Biochemist: Covering a greasy patch ringed by polar and charged groups means shedding water without stranding a charge. That is the problem at this largely helical site on an HPt domain-containing protein from an unclassified Pseudoalteromonas.

The target: MSKTTQNTLNTEDETSLSYWITIFGSEQDAISVANVFYDTLNADLSGLVIAAEHKDLNKCEALLHKIKGSIMVVKIDHLRIKIETCEESISNKKQINNSVFTLIQELLMLNRSVKVWLD

The starting minibinder, our first parent: SESEEEKKKRWKKQKDIAIEHLNKKYAEDMAEAEKQPETEEDEKIFLGIFATQLALEAGPNPAEVLEAVKAEPGLPEIVKEIIEEALALIN

Predicted structure:
Amino acid sequence: MSKTTQNTLNTEDETSLSYWITIFGSEQDAISVANVFYDTLNADLSGLVIAAEHKDLNKCEALLHKIKGSIMVVKIDHLRIKIETCEESISNKKQINNSVFTLIQELLMLNRSVKVWLD
Amino acid sequence: SESEEEKKKRWKKQKDIAIEHLNKKYAEDMAEAEKQPETEEDEKIFLGIFATQLALEAGPNPAEVLEAVKAEPGLPEIVKEIIEEALALIN
């Protein structure tokens, strides 16, 4: 069985409310999670941007780890993997690289997709 | 007169336009972030765009948040310009 098939389905569906309804059992529960997810991710991304501006690697790792927890709740595996890669790069190379910037942009895009459901 | 729901939709549209404009204007610089950071200035531009986008999402008063961010001591001039551009698009 190929992981590619599951990842392809998850990637297309992960920005849809119907995917979140499937995970959480109802539209009401999906919207409730989305509200908390949106606010939490915005706060954590704001902290991550500030930590990156200050070159605070320990804070960047801590915030990436926290963001990974949020991503795991909503079961977005390709983003979890990208976050883990960023964590490893910071831990091993002791620097912030372009994968962190790309990840931040992808997470901003995810939050904007989620925001559509909340309006 | 405009209803509260109509004000909310108009404000959301203005914020979406501002974010889309910033993304389009800096699209090549942000896409290059996957390849390598070329300079500290490029990194500051990327982070300034992200901070501006996050401030635009901060709630009902993004202009207030953007003005507060612009006032931070030591903020690079390029980031101030990015913030001013966003303010112009939402005012």

Structural biologist: Every structure and outcome here is a computed prediction, untested by experiment. Swaps are always in the binder, and the residues they contact are the target's.

Biochemist: Take E34M, L54G and E57D. On helix 2, L54 rests against target N42, L45, S46 and L108, while E57 hydrogen-bonds to Y38 and pairs with R112. E34 has no steady partner. Does this design outperform the parent?

Structural biologist: No, it is predicted to underperform badly, with no reliable pose. Glycine probably leaves a hollow, and aspartate may be too short for E57's partners.

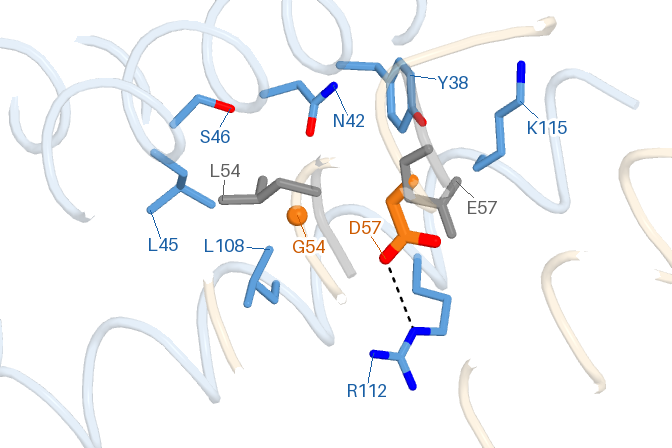
E57D and L54G near target Y38, L45, L108 and R112, with old side chains gray, new ones orange and target residues blue. In every panel, a dashed line is a polar contact in that particular model; the text counts only contacts that most of the models share.

Biochemist: Are E32D, K35R and F50Y bad news? F50 lies against target F101, I104, Q105 and L108; K35 grazes N98, and E32 lacks steady contact.

Structural biologist: Yes, predicted binding suffers greatly, and placement is uncertain. Burying tyrosine's hydroxyl among mostly nonpolar groups could be costly.

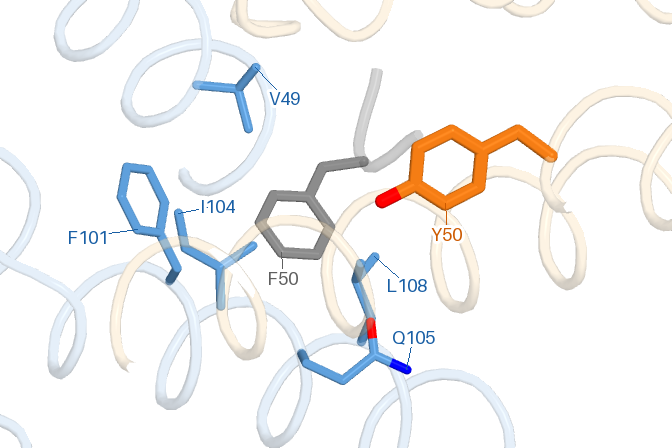
F50Y on the parent's pose, near target F101, I104 and L108.

Biochemist: I19 leans on target R112, A33 brushes N98 and T102, and L47 nestles among V49, A52, E53 and F101. Do I19R, A33V and L47M disrupt association?

Structural biologist: Severely, in the prediction, leaving no trustworthy pose. The new arginine might repel R112, though any of the swaps could contribute.

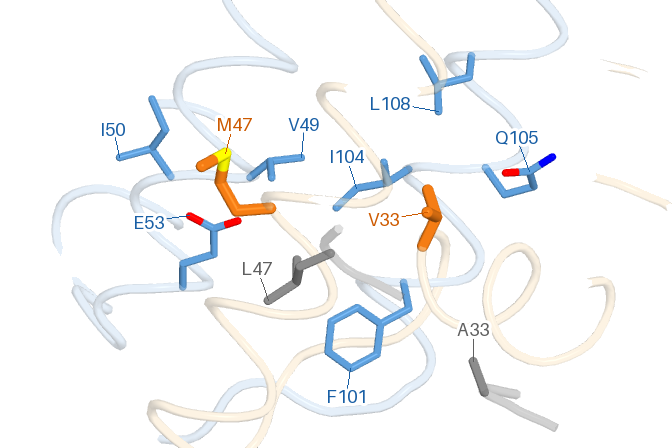
L47M and A33V on the parent's pose, with target V49, E53 and F101.

Biochemist: In the binder's loop, P37 sits against target N98, which Q36 only skims. How would you classify Q36N with P37H?

Structural biologist: Strongly affinity-reducing, as modelled, with the docking unresolved. Losing proline may loosen the loop leading into helix 2.

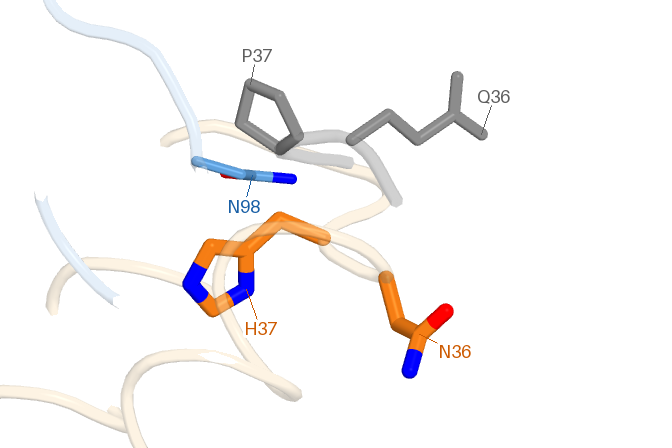
P37H and Q36N on the parent's pose, beside target N98.

Biochemist: Does A33H with L47D beat the parent? A33 is just within reach of target N98, and L47 covers V49 and F101.

Structural biologist: No, it is predicted to fall far short and finds no clear pose. Aspartate would put a charge on a greasy surface, beside the like charge of target E53.

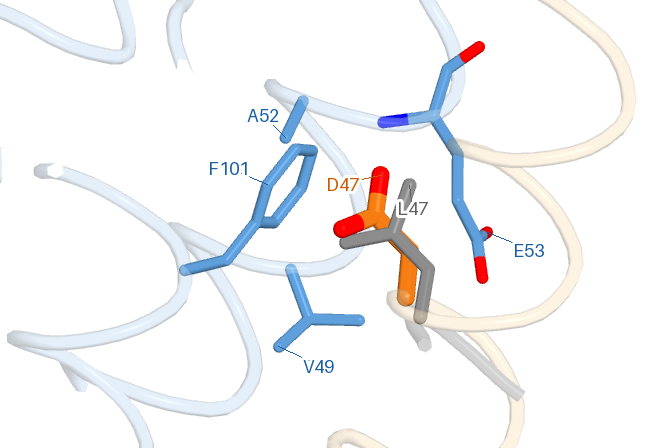
L47D on the parent's pose, among target V49, A52, E53 and F101.

Biochemist: Do N23K, E32W and L54Y spell trouble? N23 grazes target Q105, E32 has no regular partner, and L54 meets L45 and L108.

Structural biologist: Yes, computed binding drops sharply, with no convincing placement. Tyrosine may fit poorly in a space suited to leucine.

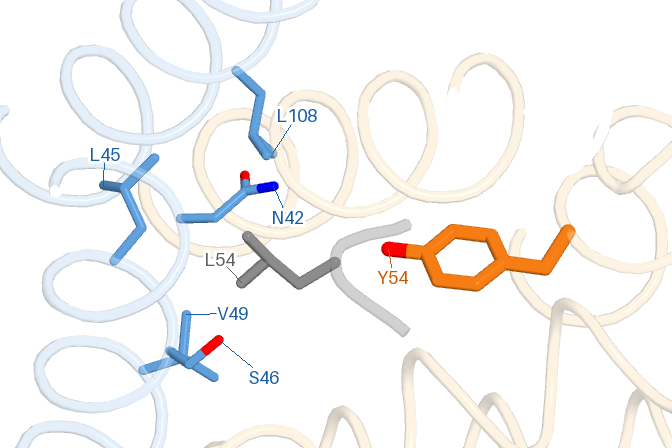
L54Y on the parent's pose, near target N42, L45 and L108.

Biochemist: Do E32L, E34V and L47I disrupt association? Of the old residues, only L47 holds steady contact, around target V49 and F101.

Structural biologist: Yes, heavily, by prediction, and no pose is dependable. Isoleucine branches closer to the backbone, which may spoil the fit; losing the glutamates could also matter.

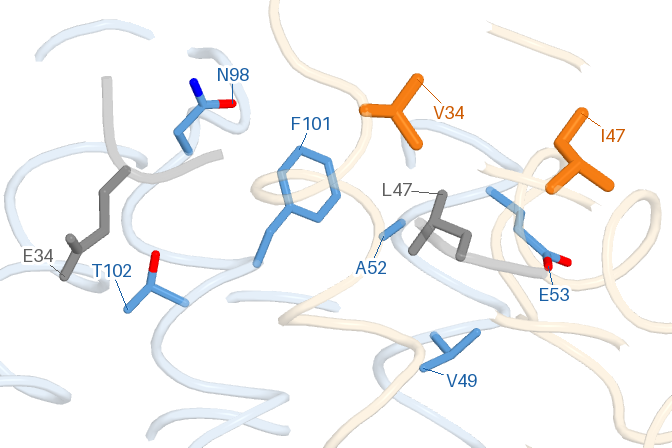
L47I and E34V on the parent's pose, with target V49, N98 and F101.

Biochemist: Classify M30R with L47I. M30 brushes target Q105, and L47 occupies that same patch.

Structural biologist: Predicted to be strongly affinity-reducing, without a settled pose. L47I is again a suspect, but so is a new charge at the interface's edge.

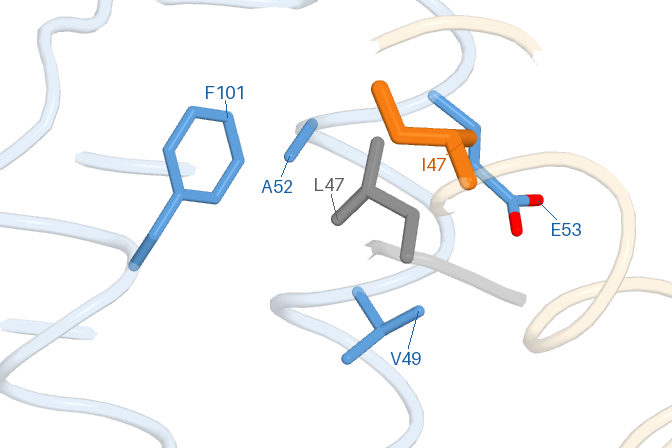
L47I on the parent's pose, facing target V49, A52, E53 and F101.

Biochemist: D16 makes glancing contact with target R112, and P37 rests on N98. Is D16E with P37A an improvement?

Structural biologist: No, it is computed to be much worse, its position undefined. As with histidine, replacing proline may cost loop rigidity.

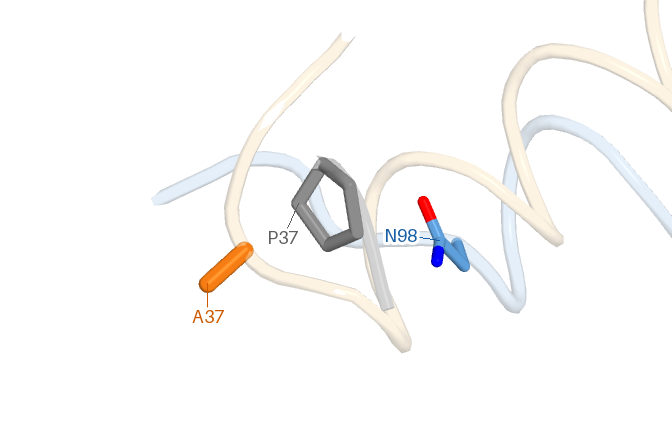
P37A on the parent's pose, beside target N98.

Biochemist: Is N23F with L47I bad for binding? N23 skims target Q105, while L47 lies against V49 and F101.

Structural biologist: Yes, very bad in the prediction, with no credible pose. L47I has now fared poorly with different companions, suggesting leucine's shape matters, though it is never tested alone.

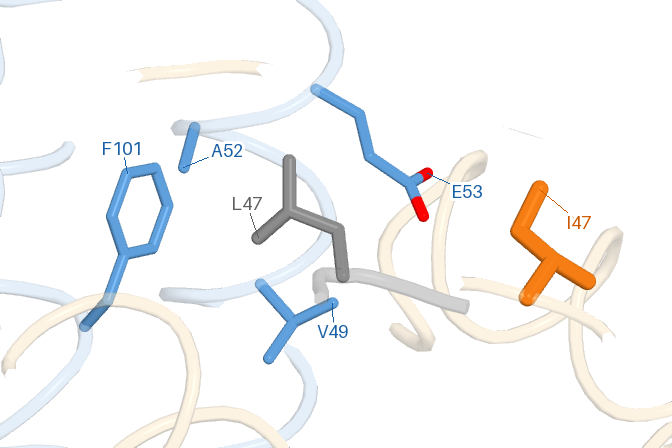
L47I on the parent's pose, near target V49 and F101.

Biochemist: Do Y26F, E43Q and A88K disrupt association? E43 forms a salt bridge with target K55 and touches F101. Y26, on helix 1, and A88, on helix 4, have no steady partners.

Structural biologist: No, predicted association is greatly promoted, and this becomes the parent. F26 settles against target F101, T102 and Q105. Q43 keeps F101 and trades the salt bridge for a hydrogen bond to I96's backbone. Binder E38 gains N97 and N98, including the latter's backbone, while L54 loses N42; K88 makes no steady contact. Dropping the hydroxyl may ease the ring's burial, and glutamine's amide can donate a hydrogen bond where glutamate cannot, but the credit can't be divided.

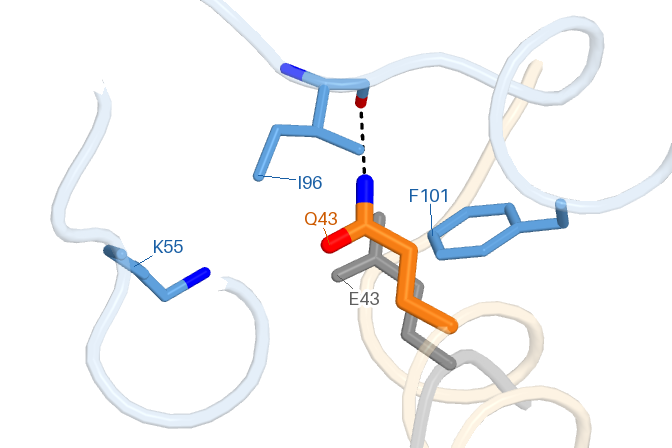
E43Q with target K55, I96 and F101.

Biochemist: In this parent, M30 rests on target N98, and E57 engages Y38 and R112. How do you classify M30F with E57K?

Structural biologist: Sharply affinity-reducing, by prediction, with no reliable placement. Lysine would face R112 with a like charge, probably turning attraction into repulsion.

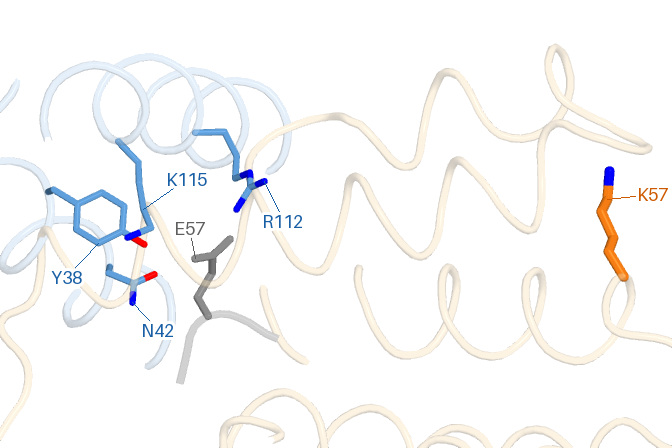
E57K on the parent's pose, near target Y38, R112 and K115.

Biochemist: F46 presses on target F101, and F50 spans V49, F101, I104, Q105 and L108. Does F46G with F50Y outperform the parent?

Structural biologist: No, it is expected to do far worse, and the pose is uncertain. Glycine removes a ring and may weaken the helix, while tyrosine again brings a hydroxyl into greasy surroundings.

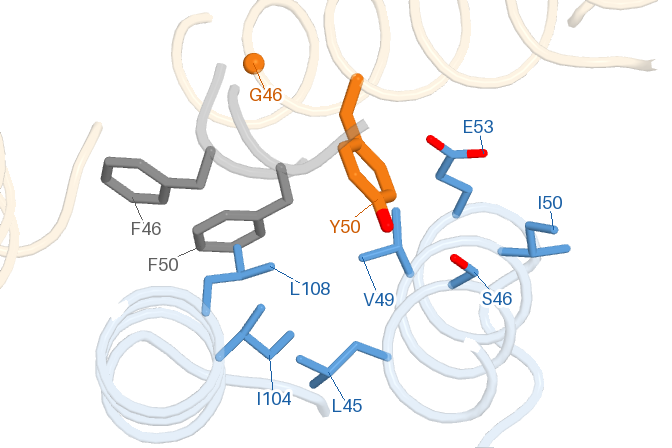
F50Y and F46G on the parent's pose, with target V49, I104 and L108.

Biochemist: D16 now forms a salt bridge with target R112, and F46 covers F101. Is D16E with F46M bad news?

Structural biologist: Yes, modelled binding suffers greatly. E16 loses steady contact, although M46 still reaches F101 and binder Q53 gains a hydrogen bond to R112. The longer acid may be misplaced, and flexible methionine may be a poor substitute for a flat ring.

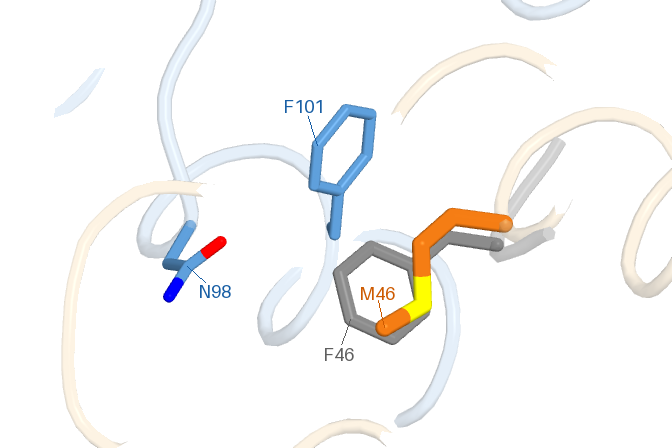
F46M beside target N98 and F101.

Biochemist: Do I19M and L54R disrupt association? I19 lies on target R112, and L54 against L45, S46, V49 and L108.

Structural biologist: Yes, severely in the prediction, and the binder docks differently. M19 moves to target V33 and V36, and R54 only grazes Y38. Arginine's charge probably cannot be accommodated in leucine's greasy seat.

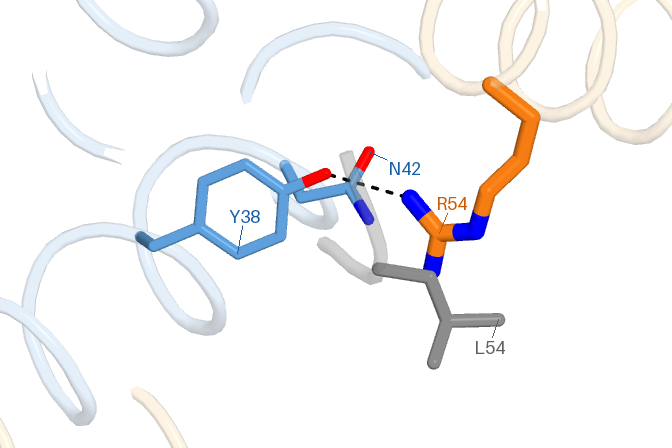
L54R near target Y38 and N42, with the parent laid onto the new pose.

Biochemist: Classify E40K with F46A. E40 pairs with target K55, and F46 rests on F101.

Structural biologist: Strongly affinity-reducing, as computed, with no dependable pose. Lysine likely repels K55, and alanine, like glycine and methionine, offers F101 no ring.

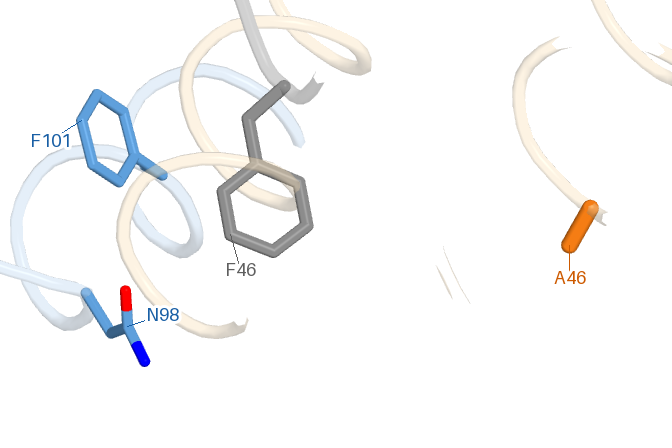
F46A on the parent's pose, near target N98 and F101.

Biochemist: Q53 hydrogen-bonds to target Q105 and touches L108; D29 has no steady partner. Does D29L with Q53M outperform the parent?

Structural biologist: Yes, it is predicted to bind better, and both swaps are kept. M53 stays on L108 without the hydrogen bond, and L29 makes no steady contact. Binder N23 gains target M109 and M30 gains F101, while L54 loses S46 and E57 stops packing against R112 but keeps the salt bridge. Methionine may suit L108 better than an amide does, and leucine may stabilize helix 1, though neither is isolated.

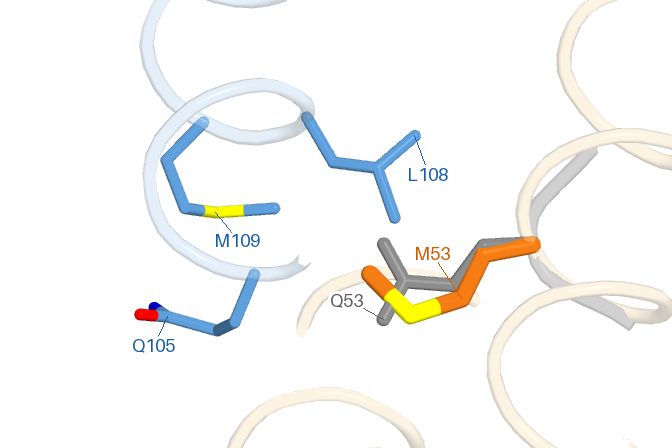
Q53M with target Q105, L108 and M109.

Biochemist: Which design comes out best overall?

Structural biologist: That one, carrying Y26F, D29L, E43Q, Q53M and A88K. It is predicted to bind far better than the start, with a confidently modelled interface.

Its sequence: SESEEEKKKRWKKQKDIAIEHLNKKFAELMAEAEKQPETEEDQKIFLGIFATMLALEAGPNPAEVLEAVKAEPGLPEIVKEIIEEALKLIN

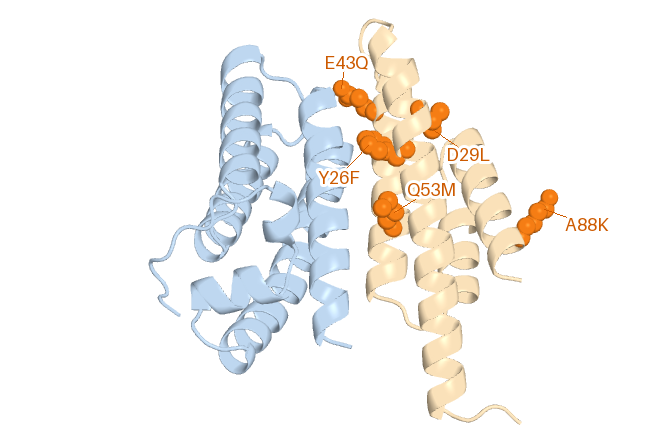
The final complex, target pale blue and binder pale orange, with side chains changed from the start as orange spheres.

Biochemist: So what does this target want?

Structural biologist: The predictions favor a nonpolar core over target L45, V49, F101, I104 and L108. The binder supplies phenylalanines at 26, 46 and 50, leucines at 47 and 54, and methionines at 30 and 53. Around that core, they favor acids D16 and E57 for target R112, with I19 alongside, and E40 for K55. Binder Q43, E38 and N23 hydrogen-bond to the target's I96 backbone, N98 backbone and Q105, respectively.

They disfavor charges or hydroxyls in the core, shrinking or reshaping its side chains, positive groups facing R112 or K55, and replacing the binder's P37. Even conservative swaps appear in much weaker predicted binders, but because swaps always come in groups, each position's preference remains an inference.